Designing a minibinder against a bacterial GNAT acetyltransferase

The binder covers an exposed strand edge, and the helices and loops beside it, on a bacterial acetyltransferase of the GNAT family. All structures and binding outcomes described here come from computation, not measurement.

Target sequence: MVGELLHEIMRVIDVPAFDFDHDSTAKRLSAFIDDGIYDGFVAFDDAKAIGFATVYQSHSLYGNGAYGTIPELFVRPSHRSRGIGKQLLAALAGNAAGRGWTMLEVTTPPLPSFDRTLSFYERSGFEITGGRKLKLKL

Starting binder, 90 residues: SLFIIMPILNDLELLKEILELVKEAKRRGMKAGEVFRAENVRVYSQDGIVYVKVKRGIIVFTSKDDESYDEQLRRAIRVFEALIREAERR

Structure prediction before any mutation:
Amino acid sequence: MVGELLHEIMRVIDVPAFDFDHDSTAKRLSAFIDDGIYDGFVAFDDAKAIGFATVYQSHSLYGNGAYGTIPELFVRPSHRSRGIGKQLLAALAGNAAGRGWTMLEVTTPPLPSFDRTLSFYERSGFEITGGRKLKLKL
Amino acid sequence: SLFIIMPILNDLELLKEILELVKEAKRRGMKAGEVFRAENVRVYSQDGIVYVKVKRGIIVFTSKDDESYDEQLRRAIRVFEALIREAERR
């Protein structure tokens, strides 16, 4: 049941550069949560997990110091458009306030295949602030 | 599996602590902004939604439009009763 949610995430996220072996990914995420690197959020419909989100603390020398970065926010396709994503964001925002963070940051998947994801964040009060991420493989 | 991601779902004692706190919140009647506390768990409301928080995570319950706190807590009880039954099978 919960493993089905992770499989749905993998189908939606088609990024060839990621290693997403199910067992190693689940172990790494569990370690991030256990080590306090990530906070985790799970939405339920009865006893069925139908969505989740994660957040980690980021730092800025020039801004407010600490803020939250959202690497994952996912809702099962069968439960989309029912406000669950908004509820997960509300939980993320409440947790961020408790942490003293004044900002949440997210990077959308590559457009246009995820235009609805970007629209969701914009309706939720996120603003595009520019900047592209560059990666160097070492 | 996602059970590994959220270790609280495999922690029978923690699940029982959550269930007892949610039951107490329902019995006493939750008000906006009120916080119920146990050693490892908090139950609180924000913006009309009831949340269950443990150390490293917040469990978010799906609410339907116009659900009262009492209705959300009743749903939470059913969720944690079902999760406890699943954990006991293991």

At the start, the binder's fourth strand forms backbone hydrogen bonds with target Gly40, Val42 and Phe44. Its first helix rests on target Leu29 and Val42, its third strand on Ala91, and its third helix on Phe44 and Asp46. Each mutant is made from the best design so far and compared with it. Substitutions are always in the binder, and the residues they touch belong to the target.

1. Q: Binder Arg75, in the third helix, only grazes target Asp46. What does Arg75Tyr do?

A: The calculation disfavors it, and it is dropped. No reliable binding pose emerges. Removing a positive charge near the target's acidic Asp45 and Asp46 may be the cause.

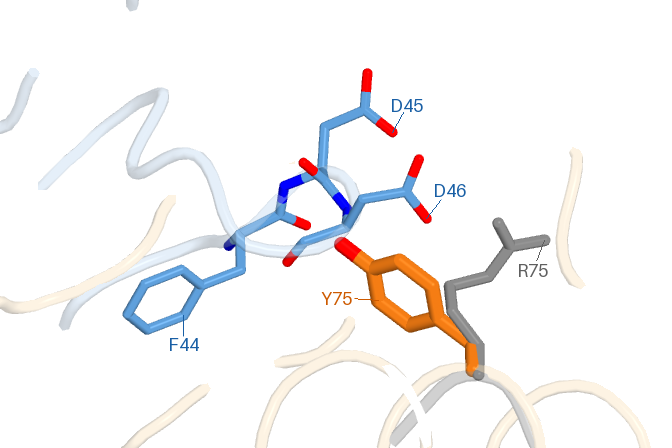
Arg75Tyr is laid onto the earlier pose near target Phe44, Asp45 and Asp46, with the old side chain gray, the new one orange and target residues blue. Here and below, any dashes link polar atoms that lie close in one sampled model; a bond that most other predictions lack is treated as absent in the text.

2. Q: Binder Ile5, in the first helix, packs against target Leu29. How does Ile5Phe fare?

A: The score is about level, so Ile5 stays. The ring reaches target Val2 and Ala26 as well as Leu29, and binder Lys53 gains a hydrogen bond to target Asn95. The broader contact brings no evident benefit.

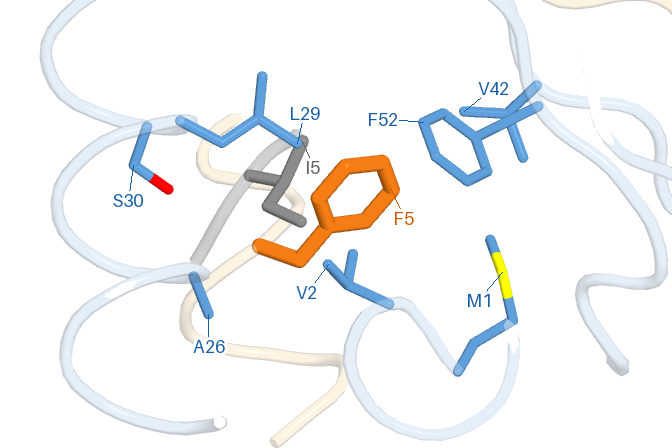
Ile5Phe is shown with target Val2, Ala26, Leu29 and their neighbors.

3. Q: Does Phe3Ser matter, given that Phe3 in the first helix has no consistent contact with the target?

A: The predicted effect is positive, and the substitution is kept. Serine makes no lasting contact either. Binder Lys53 gains a hydrogen bond to target Asn95, while binder Ser63 loses one to Gln87. The Lys53 bond also appeared in the previous mutant, so the contacts do not explain the gain.

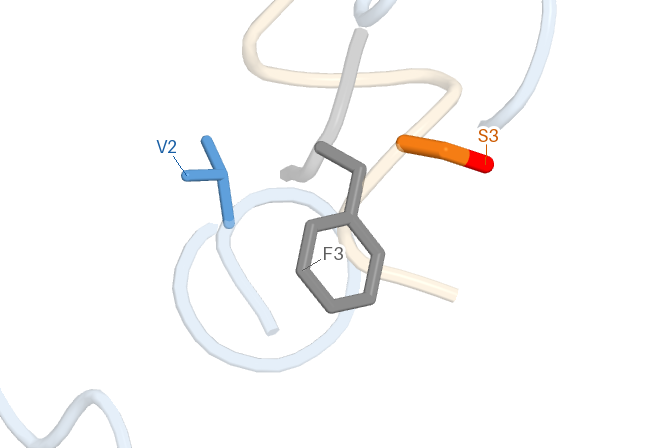
Phe3Ser is shown near target Val2.

4. Q: What follows from Ile4Phe, Ile58Thr and Thr62Pro together? Ile4, in the first helix, lies against target Ala26. On the fourth strand, Ile58 now just brushes Gly40, and Thr62 has no stable partner.

A: The predicted effect is neutral, and none is retained. Phe4 stays on Ala26, Thr58 pairs with the Gly40 and Val42 backbone and packs on Phe41, and Pro62 meets Phe44 and Ile84. Binder Arg56 gains a salt bridge to target Asp39, but binder Arg78 loses one to Asp46. Gains and losses may cancel.

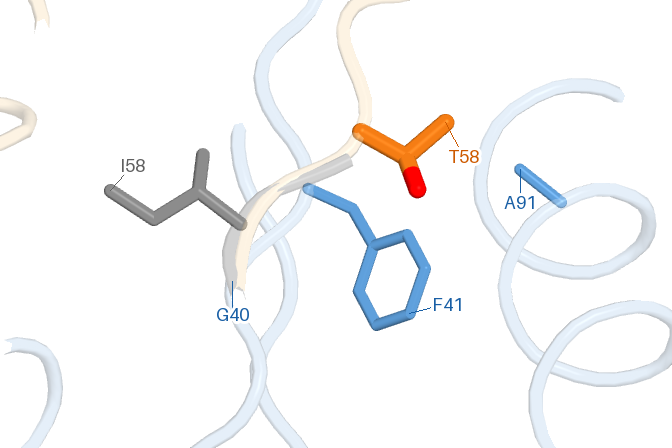
Ile58Thr is shown by target Gly40, Phe41 and Ala91, with the old binder laid onto the new pose.

5. Q: Fourth-strand Gly57 and Ile58 both skim target Gly40, and loop residue Lys64 has no regular contact. How do Gly57Ala, Ile58Thr and Lys64Arg perform?

A: This mutant is superior by the score, and all three carry forward. Thr58 again bonds to the Gly40 and Val42 backbone and packs on Phe41, and the salt bridge from binder Arg56 to target Asp39 reappears. Ala57 and Arg64 add no contacts. Threonine suits a strand and may help the pairing, but no single substitution can take the credit.

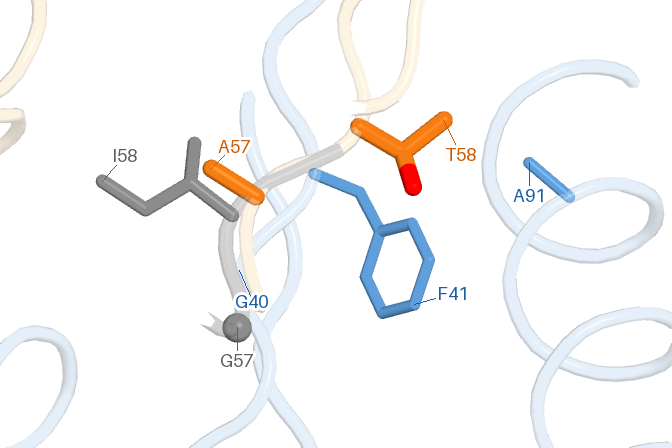
Ile58Thr and Gly57Ala are shown by target Gly40, Phe41 and Ala91, with the old binder laid onto the new pose.

6. Q: What about Ile5Tyr, Tyr51Trp and Ser63Gln? Ile5 rests on target Ala26 and Leu29, third-strand Tyr51 on Ala91, and loop residue Ser63 lightly touches Gln87.

A: The predicted effect is strongly negative, and the set is discarded. The calculation finds no convincing pose. All three side chains grow, so crowding is plausible, though the responsible position is unknown.

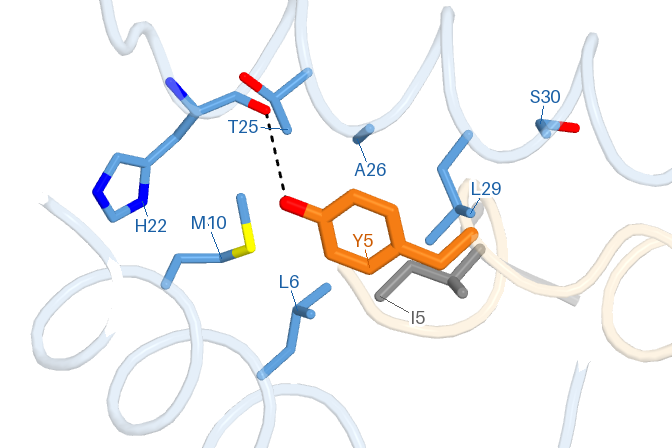
Ile5Tyr is shown among target residues including Leu6, Ala26, Leu29 and Ser30.

7. Q: Binder Ile4 contacts target Ala26, Lys27 and Ser30. Loop residue Arg56 touches Gly36, bonds to the Gly40 backbone and forms a salt bridge with Asp39, close to the like-charged Arg99. Fourth-strand Val60 pairs with Val42 and Phe44 and packs on Ala43. What comes of Ile4Tyr, Arg56Leu and Val60Ile?

A: The mutant is inferior by the score and is set aside. Tyr4 keeps only Ala26, while Ile60 preserves the pairing and adds Gln87 and Leu88. Leu56 retains the backbone bond but cannot form the salt bridge. That loss may outweigh any relief from repulsion by Arg99, although the other substitutions could contribute.

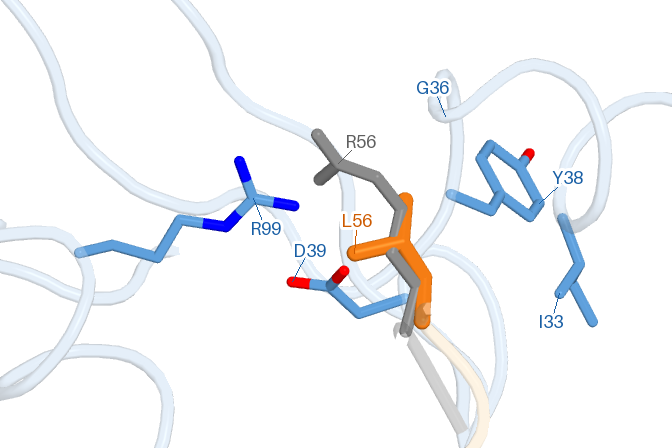
Arg56Leu is shown with target Ile33, Gly36, Tyr38, Asp39 and Arg99.

8. Q: And Gln46Glu, Arg56Lys and Val60Ser? Binder Gln46, in the second strand, grazes target Ala90 and Gly94, Arg56 engages Asp39 and Gly40, and Val60 pairs with Val42 and Phe44.

A: These are disfavored by the calculation and left behind. The binder adopts a different pose, with Lys56 at target Gly98 and neither Glu46 nor Ser60 in sustained contact. Serine supports a strand less well than valine, which might loosen the pairing. Keeping a positive charge at position 56 is not enough in this combination.

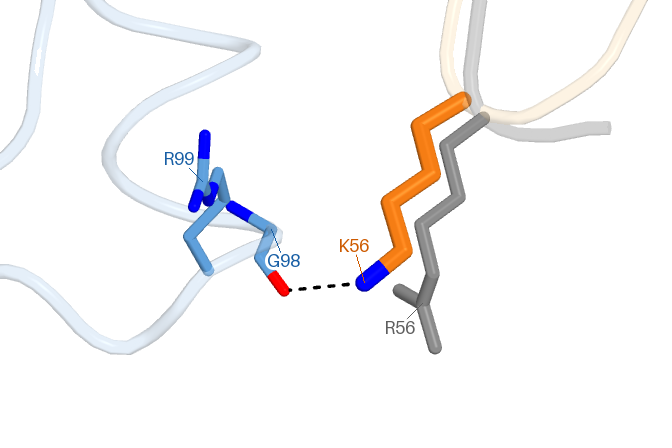
Arg56Lys is shown near target Gly98 and Arg99, with the old binder laid onto the new pose.

9. Q: Binder Val79, in the third helix, sits against target Phe44 and Asp46. What is the effect of Val79Ala?

A: The score hardly moves, and valine remains. Alanine only brushes Asp46 and Ala47, but binder Phe61 now packs on Phe44, perhaps making up for the smaller side chain.

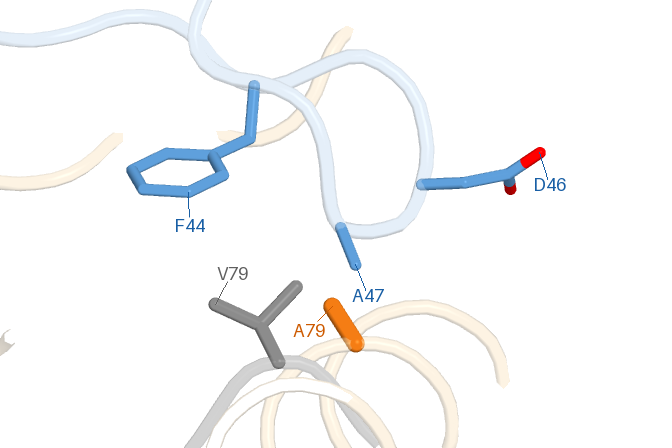
Val79Ala is shown with target Phe44, Asp46 and Ala47.

10. Q: How do Ile4Phe, Ile5Val and Thr58Asn combine? The two isoleucines cover target Ala26, Lys27, Leu29 and Ser30, while Thr58 pairs with Gly40 and Val42 and rests on Phe41.

A: Their predicted effect is negative, so they are not adopted. Phe4 moves to Leu29, Ile33 and Gly40, and Val5 to Val42. Asn58 keeps the pairing and adds a bond to Gly40. Binder Tyr51 gains a hydrogen bond to target Ala91, but binder Lys53 loses its bond to Asn95. Asparagine's weaker strand preference may matter; the contacts give no clear answer.

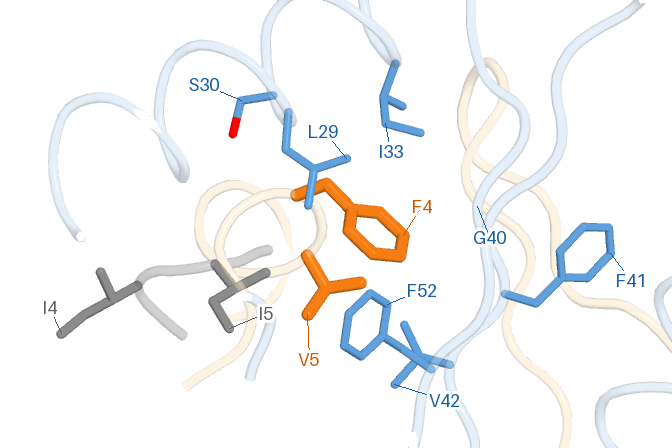
Ile4Phe and Ile5Val are shown near target Leu29, Ile33, Gly40 and Val42, with the old binder laid onto the new pose.

11. Q: With binder Val79 still against target Phe44 and Asp46, what does Val79Lys do?

A: It is far inferior by the score and is rejected. No dependable pose is found. Although Asp46 offers an opposite charge, a long, charged side chain probably fits poorly beside Phe44, where the small, nonpolar valine and alanine are both tolerated.

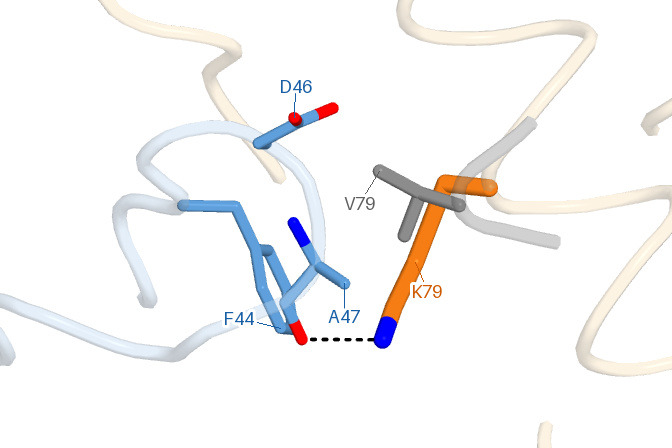
Val79Lys is shown with target Phe44, Asp46 and Ala47.

12. Q: Fourth-strand Ile59 packs against target Phe44. What happens with Ile59Tyr?

A: The calculation favors it, and it joins the best design so far. Tyrosine spans both Val42 and Phe44, probably covering this hydrophobic patch more fully. Binder Phe61 also reaches Phe44, and binder Ile49 and Tyr51 engage target Gln87, while binder Thr62 loses touch with Ile84.

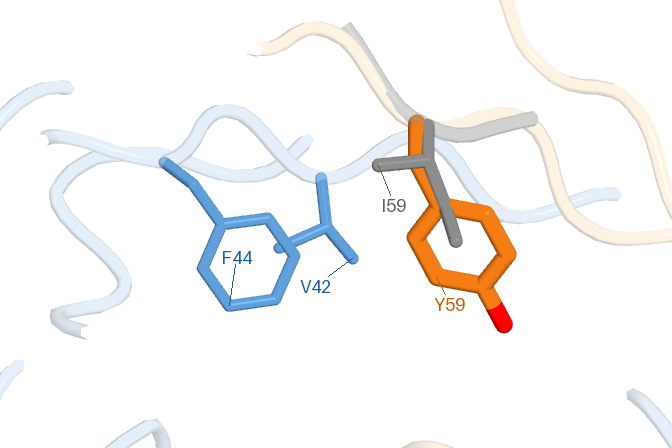
Ile59Tyr is shown with target Val42 and Phe44.

13. Q: What does Ile4Phe do alone, with Ile4 resting on target Ala26?

A: It is neither favored nor disfavored, and is not kept. The ring makes only glancing contact with target Met1 and Ala26, so its extra surface seems to go unused.

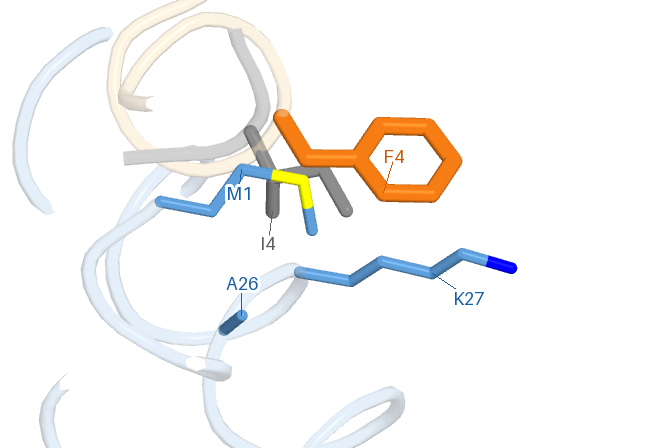
Ile4Phe is shown near target Met1, Ala26 and Lys27.

14. Q: Binder Ile49, in the third strand, leans on target Gln87. How does Ile49Thr compare?

A: The mutant is superior by the score and becomes the best design so far. Threonine keeps the packing and adds a hydrogen bond to Gln87, plausibly a better match for that polar residue. Binder Arg64 and Asp65 also settle against the target's Arg82–Gly83 loop, though binder Gln46 loses a bond to Ala90.

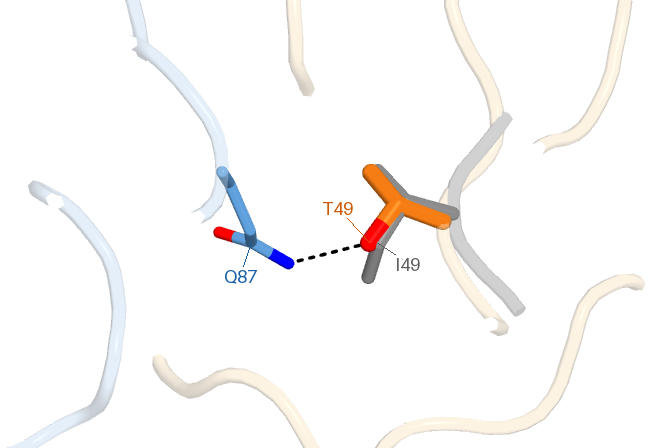
Ile49Thr is shown with target Gln87.

15. Q: Binder Ile4 now touches target Ala26 and bonds through its backbone to Ser30. What does Ile4Phe do in this setting?

A: The predicted effect is negligible, and isoleucine stays. Phe4 has no persistent contact, and binder Leu2 leaves target Phe44. The lost contacts apparently count for little.

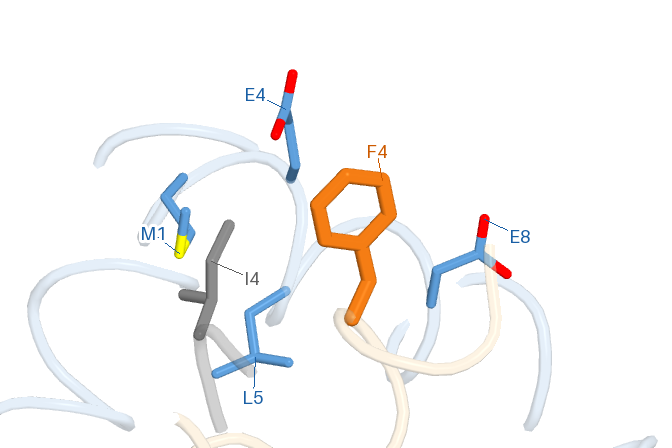
Ile4Phe is shown near target Met1, Glu4, Leu5 and Glu8, with the old binder laid onto the new pose.

16. Q: First-helix Ile8 has no steady partner on the target. What about Ile8Leu?

A: The score is essentially unchanged, and the substitution is passed over. Leucine also stays clear of the target, while binder Ile4 trades Ala26 for Val42. This helix seems able to sit in several comparable ways.

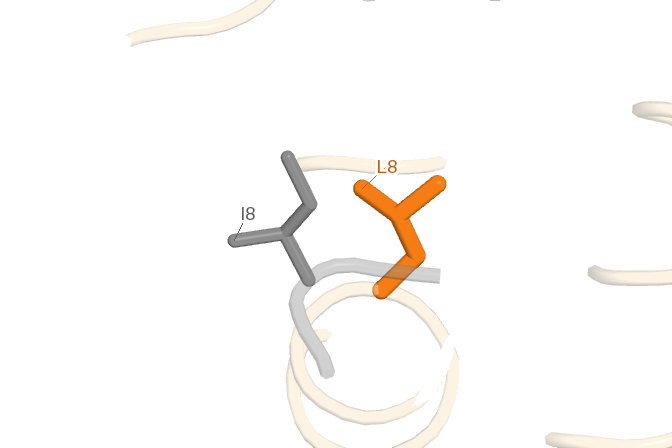
Ile8Leu is shown, with no target residue close enough to draw.

17. Q: What results from Leu2Gln, Tyr59Phe and Asp65Glu? Leu2, near the binder's N-terminus, touches target Phe44, and Tyr59 covers Val42 and Phe44. Loop residue Asp65 bonds to the Arg82 backbone and packs on Arg82, Gly83 and Gln87.

A: The calculation shows no real preference, so none carries forward. Gln2 loses contact, while Glu65 keeps the backbone bond and adds a salt bridge to Lys86. Phe59 covers the same pair as tyrosine, suggesting that the ring matters more than the hydroxyl.

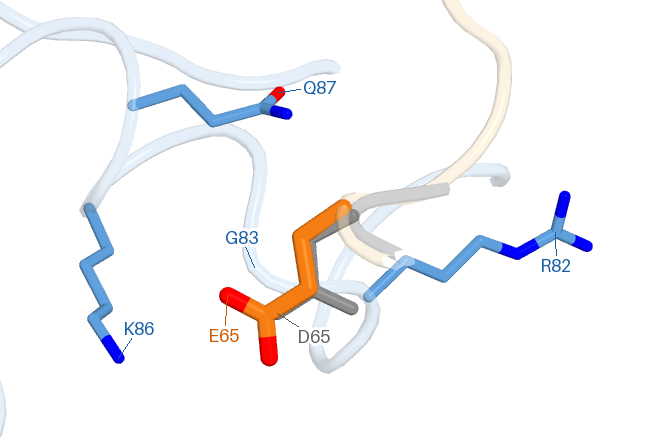
Asp65Glu is shown with target Arg82, Gly83, Lys86 and Gln87.

18. Q: In the first helix, Ile4 contacts target Ala26 and Ser30, Ile5 touches Val2, and Ile8 has no lasting contact. How do Ile4Phe, Ile5Leu and Ile8Leu fare together?

A: The calculation favors them, and all three are kept. The pose shifts, placing Phe4 among target Leu5, Leu6, Ile33 and Val42, and binder Leu5 on Phe44. Leu8 stays out of contact, binder Leu2 leaves Phe44, and Tyr59 leaves Val42. Ile4Phe and Ile8Leu were each neutral alone, so Ile5Leu or the combination may let the ring reach this hydrophobic cluster.

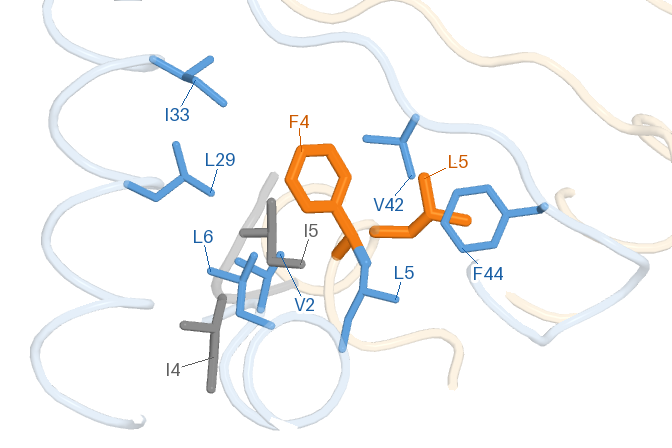
Ile4Phe and Ile5Leu are shown near target Leu5, Leu6, Ile33, Val42 and Phe44, with the old binder laid onto the new pose.

The best design overall carries Phe3Ser, Ile4Phe, Ile5Leu, Ile8Leu, Ile49Thr, Gly57Ala, Ile58Thr, Ile59Tyr and Lys64Arg. It is far superior to the start by the score, and its interface is predicted with confidence.

Final sequence: SLSFLMPLLNDLELLKEILELVKEAKRRGMKAGEVFRAENVRVYSQDGTVYVKVKRATYVFTSRDDESYDEQLRRAIRVFEALIREAERR

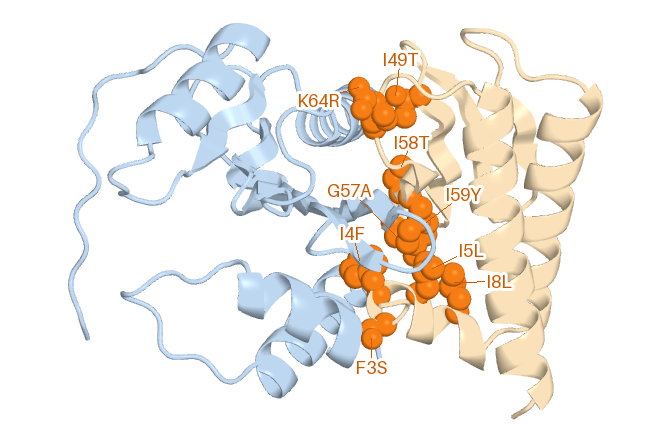
The final complex is shown with the target pale blue, the binder pale orange and the side chains that differ from the start as orange spheres.

For this target, the predictions favor a binder that extends the sheet, with strand-friendly residues such as Thr58, Val60 and Thr62 pairing with the backbone of target Gly40, Val42 and Phe44. They also favor hydrophobic cover around that edge: an aromatic ring at binder position 59, joined by Leu5 and Phe61 on target Phe44, and binder Phe4 in the cluster around target Ile33 and Val42. The Phe4 ring appears useful only with suitable neighbors.

At the margins, the favored side chains can make polar bonds. Binder Thr49 and Tyr51 bond to target Gln87, Lys53 to Asn95, and Asp65 to the Arg82 backbone. Arginines meet the target's acidic residues, with binder Arg56 at Asp39, Arg75 at Asp45 and Asp46, and Arg78 at Asp46.

The predictions argue against lysine at binder position 79, which is best kept small and nonpolar, and against tyrosine at 75. Replacing Arg56 and Val60, or enlarging positions 5, 51 and 63 together, also looks risky, though that evidence comes only from combined substitutions.